Target, NADAR family protein from Tsukamurella spumae: MRVIDSFRGEHFFLSNFYPVGIRFRGNIFPSAEHAFMSAKTADERRIEAIRTAATPADAQRIGRSVPLVPDWDRIRFDVMAEVITAKFD
Starting binder, a nanobody: QVQLQESGGGLVQPGGSLRLSCAASGSISDFNATGWYRQDPGKGRELVALIFRDGSTKYAGSVKGRFTISRDNAKNTVYLEMSSLKPEDTAVYYCNALRVLSHEGYADFWGQGTQVTVSS

The two are predicted to dock like this:
Amino acid sequence: MRVIDSFRGEHFFLSNFYPVGIRFRGNIFPSAEHAFMSAKTADERRIEAIRTAATPADAQRIGRSVPLVPDWDRIRFDVMAEVITAKFD
Amino acid sequence: QVQLQESGGGLVQPGGSLRLSCAASGSISDFNATGWYRQDPGKGRELVALIFRDGSTKYAGSVKGRFTISRDNAKNTVYLEMSSLKPEDTAVYYCNALRVLSHEGYADFWGQGTQVTVSS
């Protein structure tokens, strides 16, 4: 979904739940939400649980309970940018 | 409102080098990612190189080892150093800047493009 605002830029609505393979940080994830949630933690077992979650909603649920990497709140939009640009690979 | 202006394109021999510049009218430190895409007529744009706010970089496999992206935040400029150029690098090169607005949205900004032609 595309939203164009008065500030001269194309604004895009993110569909993080859309089923599409995302190559991100050496793994392949079933959706942008899977990839994004995996970046919240450095714990490899939790990353694998997120990667293999059956749905983006399951990935999100797991991701809400992981031990966070340092400064997550400050970096999360930069992480999202990395995920978005992986869609365009 | 942000405007992006590319420069540095041109005609070069195979094996040659070029440096592309992209000057932004606003602060490039406000963008989560900036970089370069390229396009042949009638085809989609393909990623060439990106630099993220934290300084990490990403390259297409076809240019890795030959191209280097960098930025100068004080000059609000992103650079693409291209070396060992091949005819298949011929394309219009576009500067791109991306700002994440929320978990659910982002904004894309594009320059008008600069032609790079690699031909003997």
């Amino acid at each position: 979904m595309r939203v164009i605002d008065s500030f001269r830029g194309e604004h895009f609505f993110l569909s993080n739940f859309y089923p599409v393979g995302i190559r991100f940080r050496g793994n392949i994830f079933p959706s942008a939400e899977h990839a994004f949630m995996s970046a919240k933690t450095a714990d490899e077992r939790r990353i694998e649980a997120i990667r293999t979650a059956a749905t983006p909603a399951d990935a999100q649920r797991i991701g809400r309970s992981v031990p966070l990497v340092p400064d997550w709140d400050r970096i999360r939009f930069d992480v999202m940018a990395e995920v978005i640009t992986a869609k365009f690979d | 409102q942000v405007q992006l202006q590319e420069s540095g394109g041109g005609l070069v021999q195979p094996g040659g080098s070029l440096r592309l510049s992209c000057a932004a009218s606003g602060s490039i430190s406000d963008f989560n990612a900036t970089g370069w895409y390229r396009q042949d007529p009638g085809k989609g744009r393909e990623l060439v190189a990106l630099i993220f706010r934290d300084g990490s970089t990403k390259y297409a496999g076809s240019v890795k080892g030959r191209f280097t992206i960098s930025r100068d935040n004080a000059k609000n400029t992103v650079y693409l150093e291209m070396s060992s150029l091949k005819p298949e690098d011929t394309a219009v090169y576009y500067c791109n800047a991306l700002r994440v607005l929320s978990h659910e949205g982002y904004a894309d900004f594009w320059g008008q493009g600069t032609q790079v032609t690699v031909s003997s």

Binder numbers run sequentially along the chain shown, not by an antibody numbering scheme. Structures and outcomes alike are computed: a model's score for the predicted interface, not a laboratory assay, decides each result, and whether any design really binds is unknown.

The starting nanobody is modelled against a largely helical face of the target. In CDR1, N32 hydrogen-bonds to the target's D78 and packs on A81. In CDR2, L50 packs on T85, F52 on E82, R53 forms a salt bridge with D78, and K58 forms one with D89. CDR3 covers the rest: L98 and V100 lie on a greasy patch around F77, M80 and A81, H103 sits in a pocket lined by N16, E33, F36 and M80, and Y106 leans on I84.

Each variant changes two residues of the incumbent, the best design so far. Try guessing the outcome once you know what the old residues do.

## Variant 1: R53N + H103K

R53 in CDR2 packs on the target's D78 and forms a salt bridge with it. H103 in CDR3 hydrogen-bonds to N16 and E33, with a further bond from its backbone to N16, and packs on F36 and M80.

Due to R53N + H103K, the interaction is predicted to be undermined, and the incumbent stays. N53 only grazes D78, and K103 has weak contacts across its pocket. A likely factor is charge: neutral asparagine cannot form a salt bridge with D78.

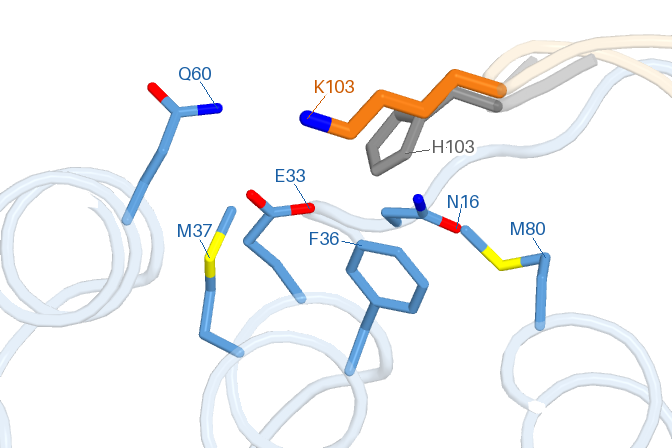
H103K in close-up, with the old side chain gray, the new one orange and target residues N16, E33, F36, M37, Q60 and M80 blue. In every panel, a dashed line is a polar contact in that particular model; a bond that most other predictions lack is treated as absent in the text.

## Variant 2: A33L + V100T

A33 in CDR1 has only a slight contact with the target's A81. V100 in CDR3 packs on F77, M80 and A81.

Where A33L + V100T is made, this binder's predicted affinity slips sharply, so neither mutation is kept. The model gives no reliable placement for either new residue, so contacts cannot explain the loss or divide the blame.

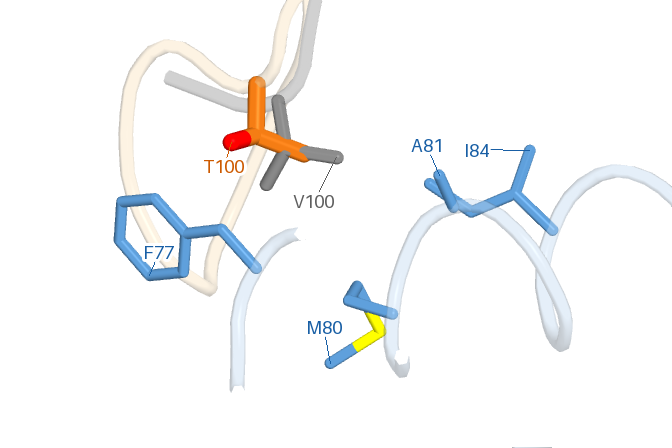
V100T laid onto the earlier design's pose, near target residues F77, M80, A81 and I84.

## Variant 3: N32R + A33P

Both mutations fall in CDR1. N32 hydrogen-bonds to the target's D78 and packs on A81; its neighbor A33 merely brushes A81.

N32R + A33P leaves the binder a far weaker one, by prediction, and the incumbent stands. Arginine's positive charge should suit D78, so charge alone does not account for this. With no trustworthy pose for either residue, the cause stays open.

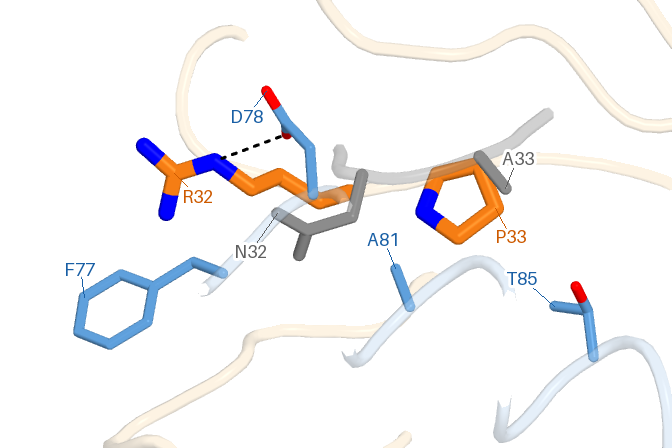
N32R and A33P beside target residues F77, D78, A81 and T85.

## Variant 4: E104Y + G105S

These neighbors sit in CDR3, next to H103. Both E104 and G105 make only faint contact with the target's F12 and F13.

Against the incumbent, E104Y + G105S likely wins on binding, and both mutations carry forward. The pose shifts. Y104 now hydrogen-bonds to Q60 through its side chain and to S6 through its backbone, while S105 packs on D5. Elsewhere, Q1 gains M1, L98 gains I84, and Y106 gains a backbone bond with I4. Tyrosine probably helps by offering a neutral, polar-tipped ring to Q60, though the pair shares the credit.

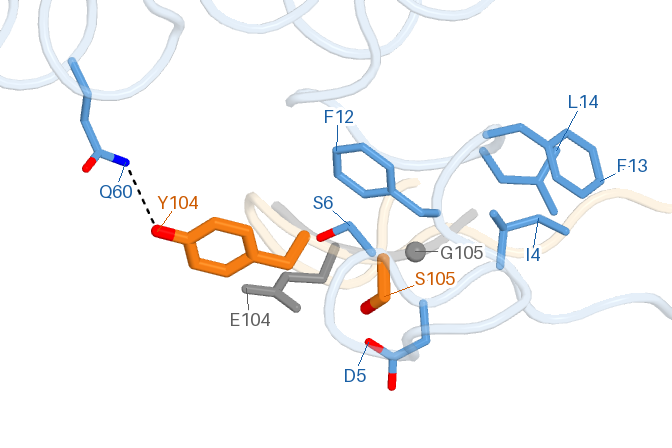
E104Y and G105S near target residues I4, D5, S6, F12, F13, L14 and Q60.

## Variant 5: R53K + F109Y

R53 still holds D78 by packing and a salt bridge. F109, late in CDR3, packs on the target's M1.

Following R53K + F109Y, this binder is predicted to bind the target much less tightly, and the incumbent is unchanged. K53 keeps the positive charge but only skims D78, and Y109 has no lasting contact. The pose moves: L47 gains F88, but A107 loses M1 and D108 loses its salt bridge with R2. Those losses probably matter, though the two mutations cannot be separated.

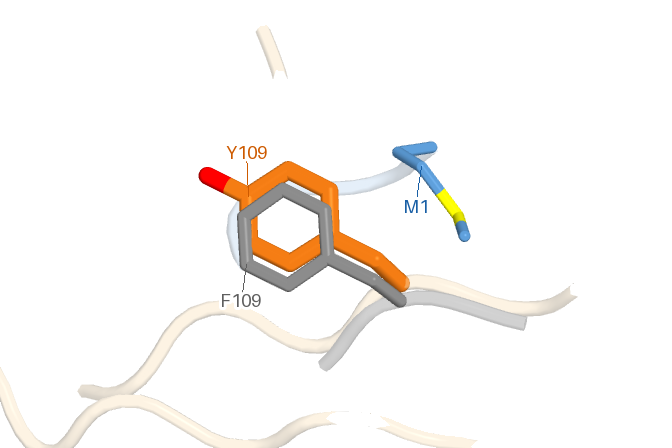
F109Y beside target residue M1.

## Variant 6: V100I + A107V

V100 packs on the target's F77, M80 and A81. A107, further along CDR3, packs on M1.

For this binder, V100I + A107V is predicted to be roughly binding-neutral, so the incumbent is retained. I100 keeps all three contacts and adds I84, while V107 leaves M1 for G9, E10 and H11. N32 gains F77, but Q1 loses M1, and Y106 and D108 lose backbone bonds with I4 and R2. Gains and losses plausibly offset.

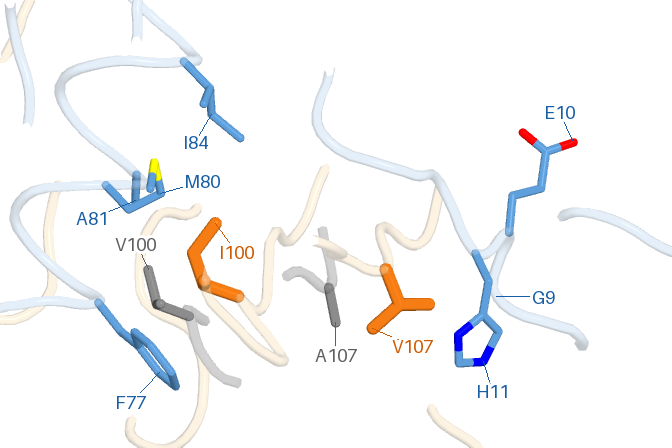
V100I and A107V near target residues G9, E10, H11, F77, M80, A81 and I84.

## Variant 7: V100L + Y106I

V100 covers F77, M80 and A81. Y106, also in CDR3, packs on the target's I4 and I84 and shares a backbone hydrogen bond with I4.

Due to V100L + Y106I, the interaction is predicted to be badly undermined, and nothing carries forward. Both replacements are nonpolar, as valine is, so greasiness alone does not predict success here. Neither residue is placed with confidence, leaving the loss unexplained.

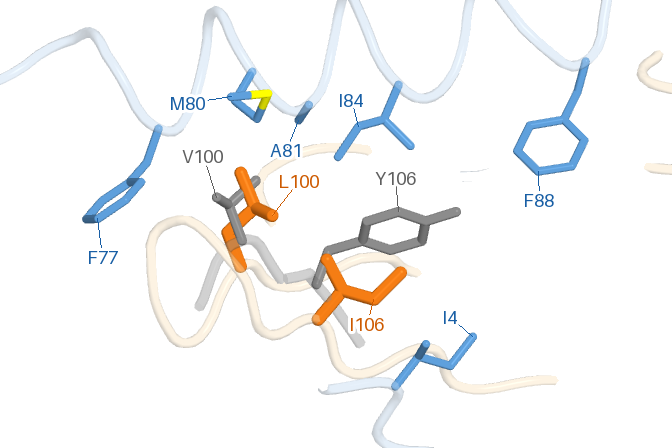
V100L and Y106I near target residues I4, F77, M80, A81, I84 and F88.

## Variant 8: A33L + L50Y

A33 grazes the target's A81 from CDR1. L50 in CDR2 packs on T85.

Where A33L + L50Y is made, this binder's predicted affinity slips, and the incumbent remains. Yet L33 now packs on A81 and T85, and Y50 still packs on T85; the only listed loss is Q1's contact with M1. More contact is not always better: the added bulk may crowd this spot, but that is a guess.

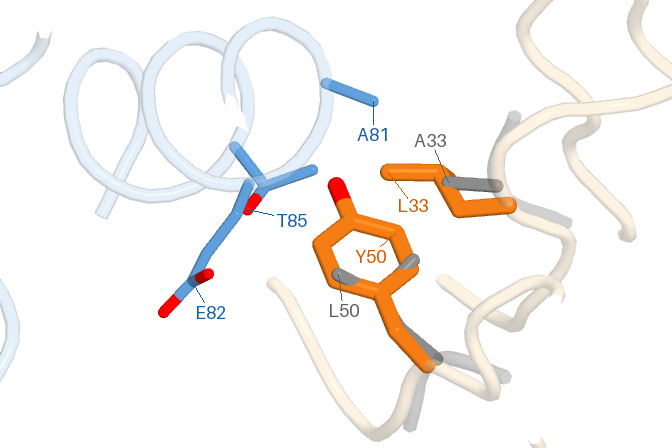
A33L and L50Y beside target residues A81, E82 and T85.

## Variant 9: F52Y + Y104S

F52 in CDR2 packs on the target's E82. Y104 hydrogen-bonds to Q60 by its side chain and to S6 by its backbone.

F52Y + Y104S leaves the binder about equally good, by prediction, so the incumbent stays. Y52 keeps E82 and adds a hydrogen bond to T85. S104 loses Q60 and S6 but makes a backbone bond with L14. As the pose shifts, Y106 trades its I4 backbone bond for packing on F12, and contacts from Q1 to M1 and L98 to I84 disappear. The new polar bond to T85 may help offset the losses.

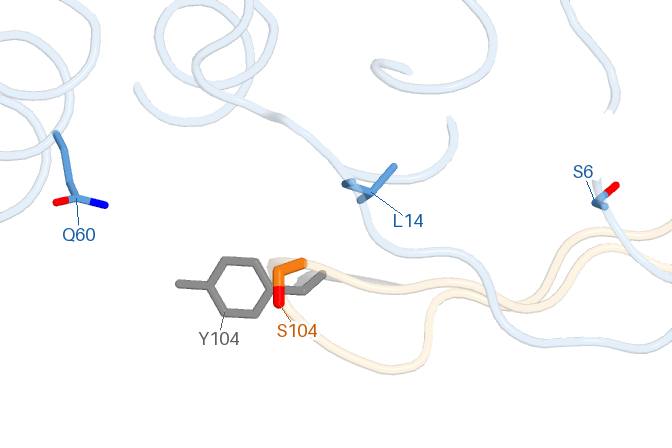
Y104S near target residues S6, L14 and Q60.

## Variant 10: Y106R + D108F

Y106 packs on I4 and I84 and shares a backbone bond with I4. D108, two residues on in CDR3, packs on the target's R2, with a salt bridge and a backbone bond.

Against the incumbent, Y106R + D108F likely wins on binding, and both mutations are adopted. R106's side chain hydrogen-bonds to N16 and to the backbone of L14 while still packing on I84. F108 gives up the salt bridge and packs on L14. Arginine's polar head probably suits N16, but the gain belongs to the pair.

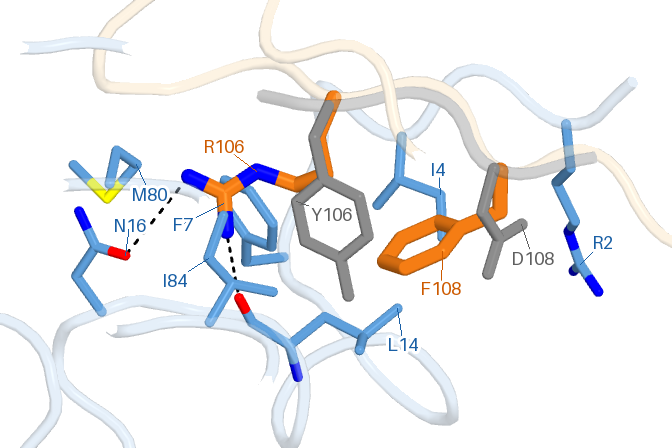
Y106R and D108F near target residues R2, I4, F7, L14, N16, M80 and I84.

## Variant 11: V100Y + H103V

V100 packs on F77, M80 and A81. H103 remains in its pocket, bonded to the target's N16 and E33 and packed on F36 and M80.

Following V100Y + H103V, this binder is predicted to bind the target far less tightly, and the incumbent holds. Neither new side chain has a dependable position. Valine's nonpolar side chain cannot hydrogen-bond to E33, which probably contributes.

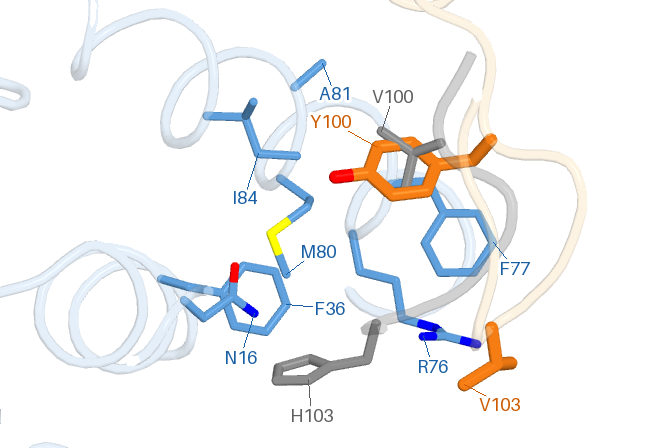
V100Y and H103V laid onto the earlier design's pose, near target residues N16, F36, R76, F77, M80, A81 and I84.

## Variant 12: N32V + S102Q

N32 hydrogen-bonds to the target's D78. S102, in CDR3, only touches the edge of F77.

For this binder, N32V + S102Q is predicted to hinder binding strongly, so both are dropped. The model cannot settle either residue. Valine has no polar group to hydrogen-bond with D78, a plausible part of the loss; the share due to S102Q is unknown.

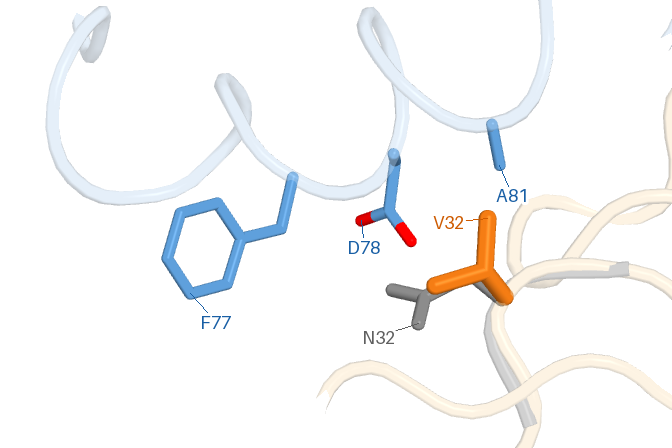
N32V laid onto the earlier design's pose, near target residues F77, D78 and A81.

## Variant 13: F52Y + R106I

F52 packs on E82. R106, now in the incumbent, hydrogen-bonds to N16 and the backbone of L14 and packs on I84.

Due to F52Y + R106I, the interaction is predicted to be undermined, and R106 stays. Y52 again packs on E82 and bonds to T85. I106 packs on F12 and L14, with a backbone bond to F12. The shifted pose gains contacts at Q1, L101 and Y104 but loses L98 on I84. Isoleucine's side chain cannot replace arginine's hydrogen bonds, a likely reason.

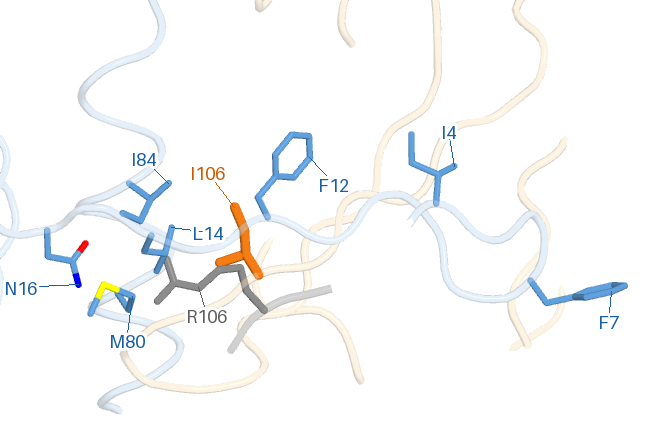
R106I near target residues I4, F7, F12, L14, N16, M80 and I84.

## Variant 14: H103E + F108R

H103 bonds to N16 and E33 and packs on F36 and M80. F108 packs on the target's L14.

Where H103E + F108R is made, this binder's predicted affinity slips, and the incumbent persists. E103 keeps F36 and its backbone bond to N16, and gains a salt bridge with R76, but loses E33. R108 scarcely meets I84 and T85. Although K58 and Y104 gain hydrogen bonds, K58 loses its salt bridge with D89 and Y37 loses F88. Placing a negative charge near E33 is probably unfavorable.

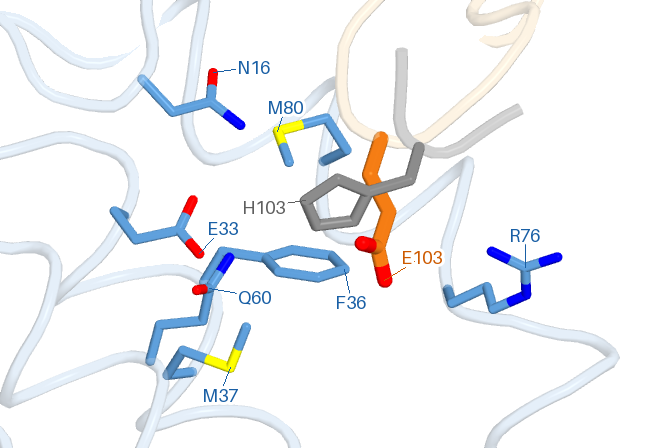
H103E near target residues N16, E33, F36, M37, Q60, R76 and M80.

## Variant 15: L98F + V100Q

L98 in CDR3 packs on the target's A81 and I84. V100 packs on F77, M80 and A81.

L98F + V100Q leaves the binder a stronger one, by prediction, and both mutations join the incumbent. F98 keeps the same two partners. Q100 retains F77 and M80 but drops A81, while N32 gains packing on F77. These modest changes do not fully explain the gain, nor show which mutation drives it.

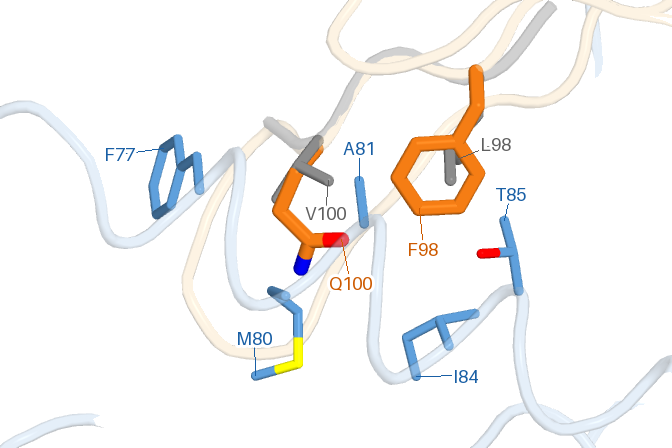
L98F and V100Q near target residues F77, M80, A81, I84 and T85.

## Variant 16: H103W + S105K

H103 hydrogen-bonds to N16 and E33 and packs on E33 and F36. S105 packs on the target's D5.

Against the incumbent, H103W + S105K likely loses on binding by a wide margin, so both are rejected. W103 packs on F36, M37 and M80 but forms none of the histidine's hydrogen bonds. K105 finds no stable partner, despite a charge opposite to D5's. F108 gains I84, while Y104 loses Q60. Trading polar bonds for greasy contact seems a poor exchange in this pocket.

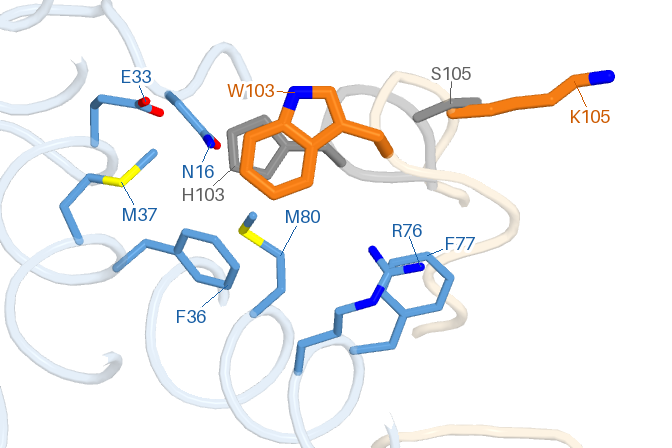
H103W and S105K near target residues N16, E33, F36, M37, R76, F77 and M80.

## Variant 17: F98W + F108N

F98 packs on A81 and I84. F108 packs on the target's I4 and L14 and shares a backbone bond with R2.

Following F98W + F108N, this binder is predicted to bind the target much less tightly, and both phenylalanines stay. W98 reaches L14, I84, T85 and F88 but leaves A81. N108 keeps only the backbone bond. N32 also loses F77, and L47 loses F88. Small, polar asparagine probably cannot replace phenylalanine's greasy packing.

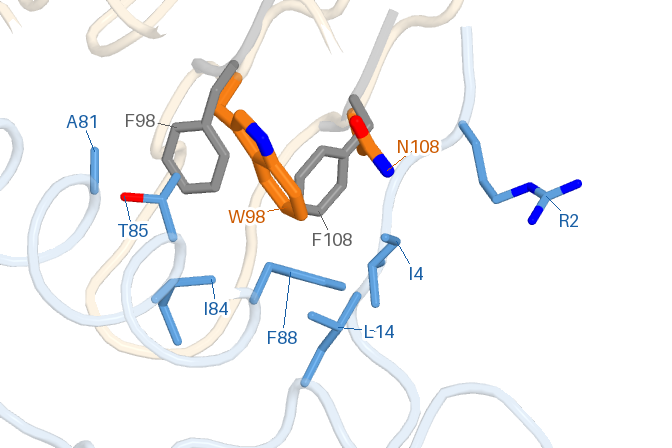
F98W and F108N near target residues R2, I4, L14, A81, I84, T85 and F88.

## Variant 18: N32H + R53Y

Both old residues serve the target's D78: N32 by a hydrogen bond, alongside packing on F77, and R53 by packing and a salt bridge.

For this binder, N32H + R53Y is predicted to hinder binding badly, and the incumbent is unchanged. Neither replacement settles into a clear pose. Tyrosine lacks arginine's positive charge, so losing the salt bridge is a likely factor.

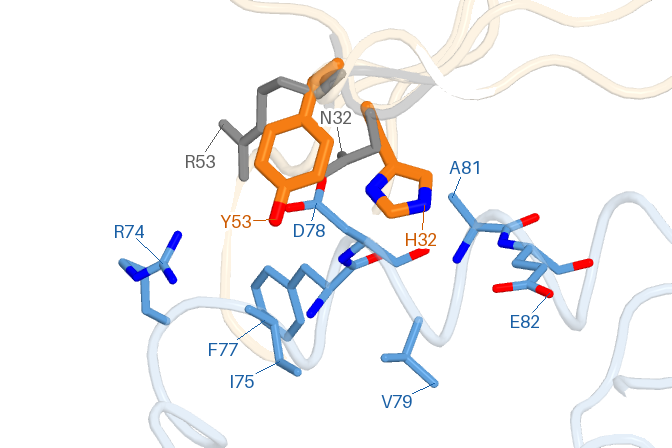
N32H and R53Y laid onto the earlier design's pose, near target residues R74, I75, F77, D78, V79, A81 and E82.

## What this target wants

The best design carries E104Y, G105S, Y106R, D108F, L98F and V100Q, and is predicted to bind far better than the start.

Final binder: QVQLQESGGGLVQPGGSLRLSCAASGSISDFNATGWYRQDPGKGRELVALIFRDGSTKYAGSVKGRFTISRDNAKNTVYLEMSSLKPEDTAVYYCNAFRQLSHYSRAFFWGQGTQVTVSS

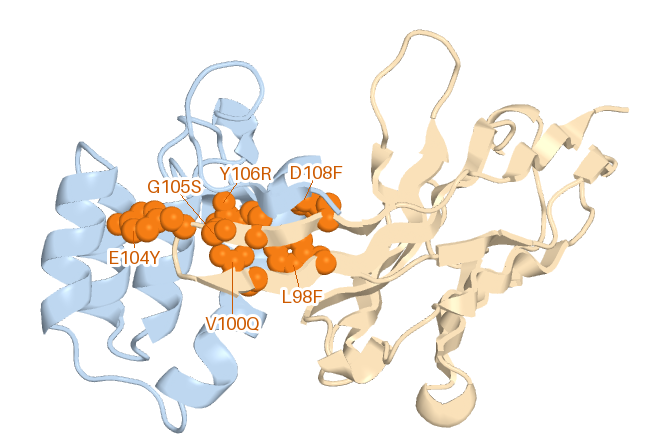
The whole final complex, with the target pale blue, the binder pale orange and the side chains that differ from the start as orange spheres.

The predictions favor keeping N32 and R53 opposite D78. Every replacement tried at either position loses, even lysine at 53, though always alongside another mutation.

They also favor a histidine at 103, able to bond with N16 and E33 while packing on F36. Lysine, valine, glutamate and tryptophan all come in losing pairs.

Around it, position 106 favors a long, polar side chain that reaches N16 and L14's backbone; arginine appears in a winning pair, isoleucine only in losing ones. Position 108 seems to want an aromatic, greasy residue against I4 and L14, not arginine or asparagine. Phenylalanine at 98 suits A81 and I84, while tryptophan there comes with a large loss.

Position 100 resists a simple rule: glutamine arrives in a winning pair and isoleucine in a tie, while threonine, leucine and tyrosine come in large losses. Position 104 is more forgiving, since tyrosine accompanies a gain and serine a tie. Serine at 105 beside D5 looks safer than lysine.

Avoid giving up the polar contacts at D78, N16 and E33 for bulk or grease, and do not judge a variant by its number of contacts alone. Because mutations are tested in pairs, these are leads to test singly, not settled rules.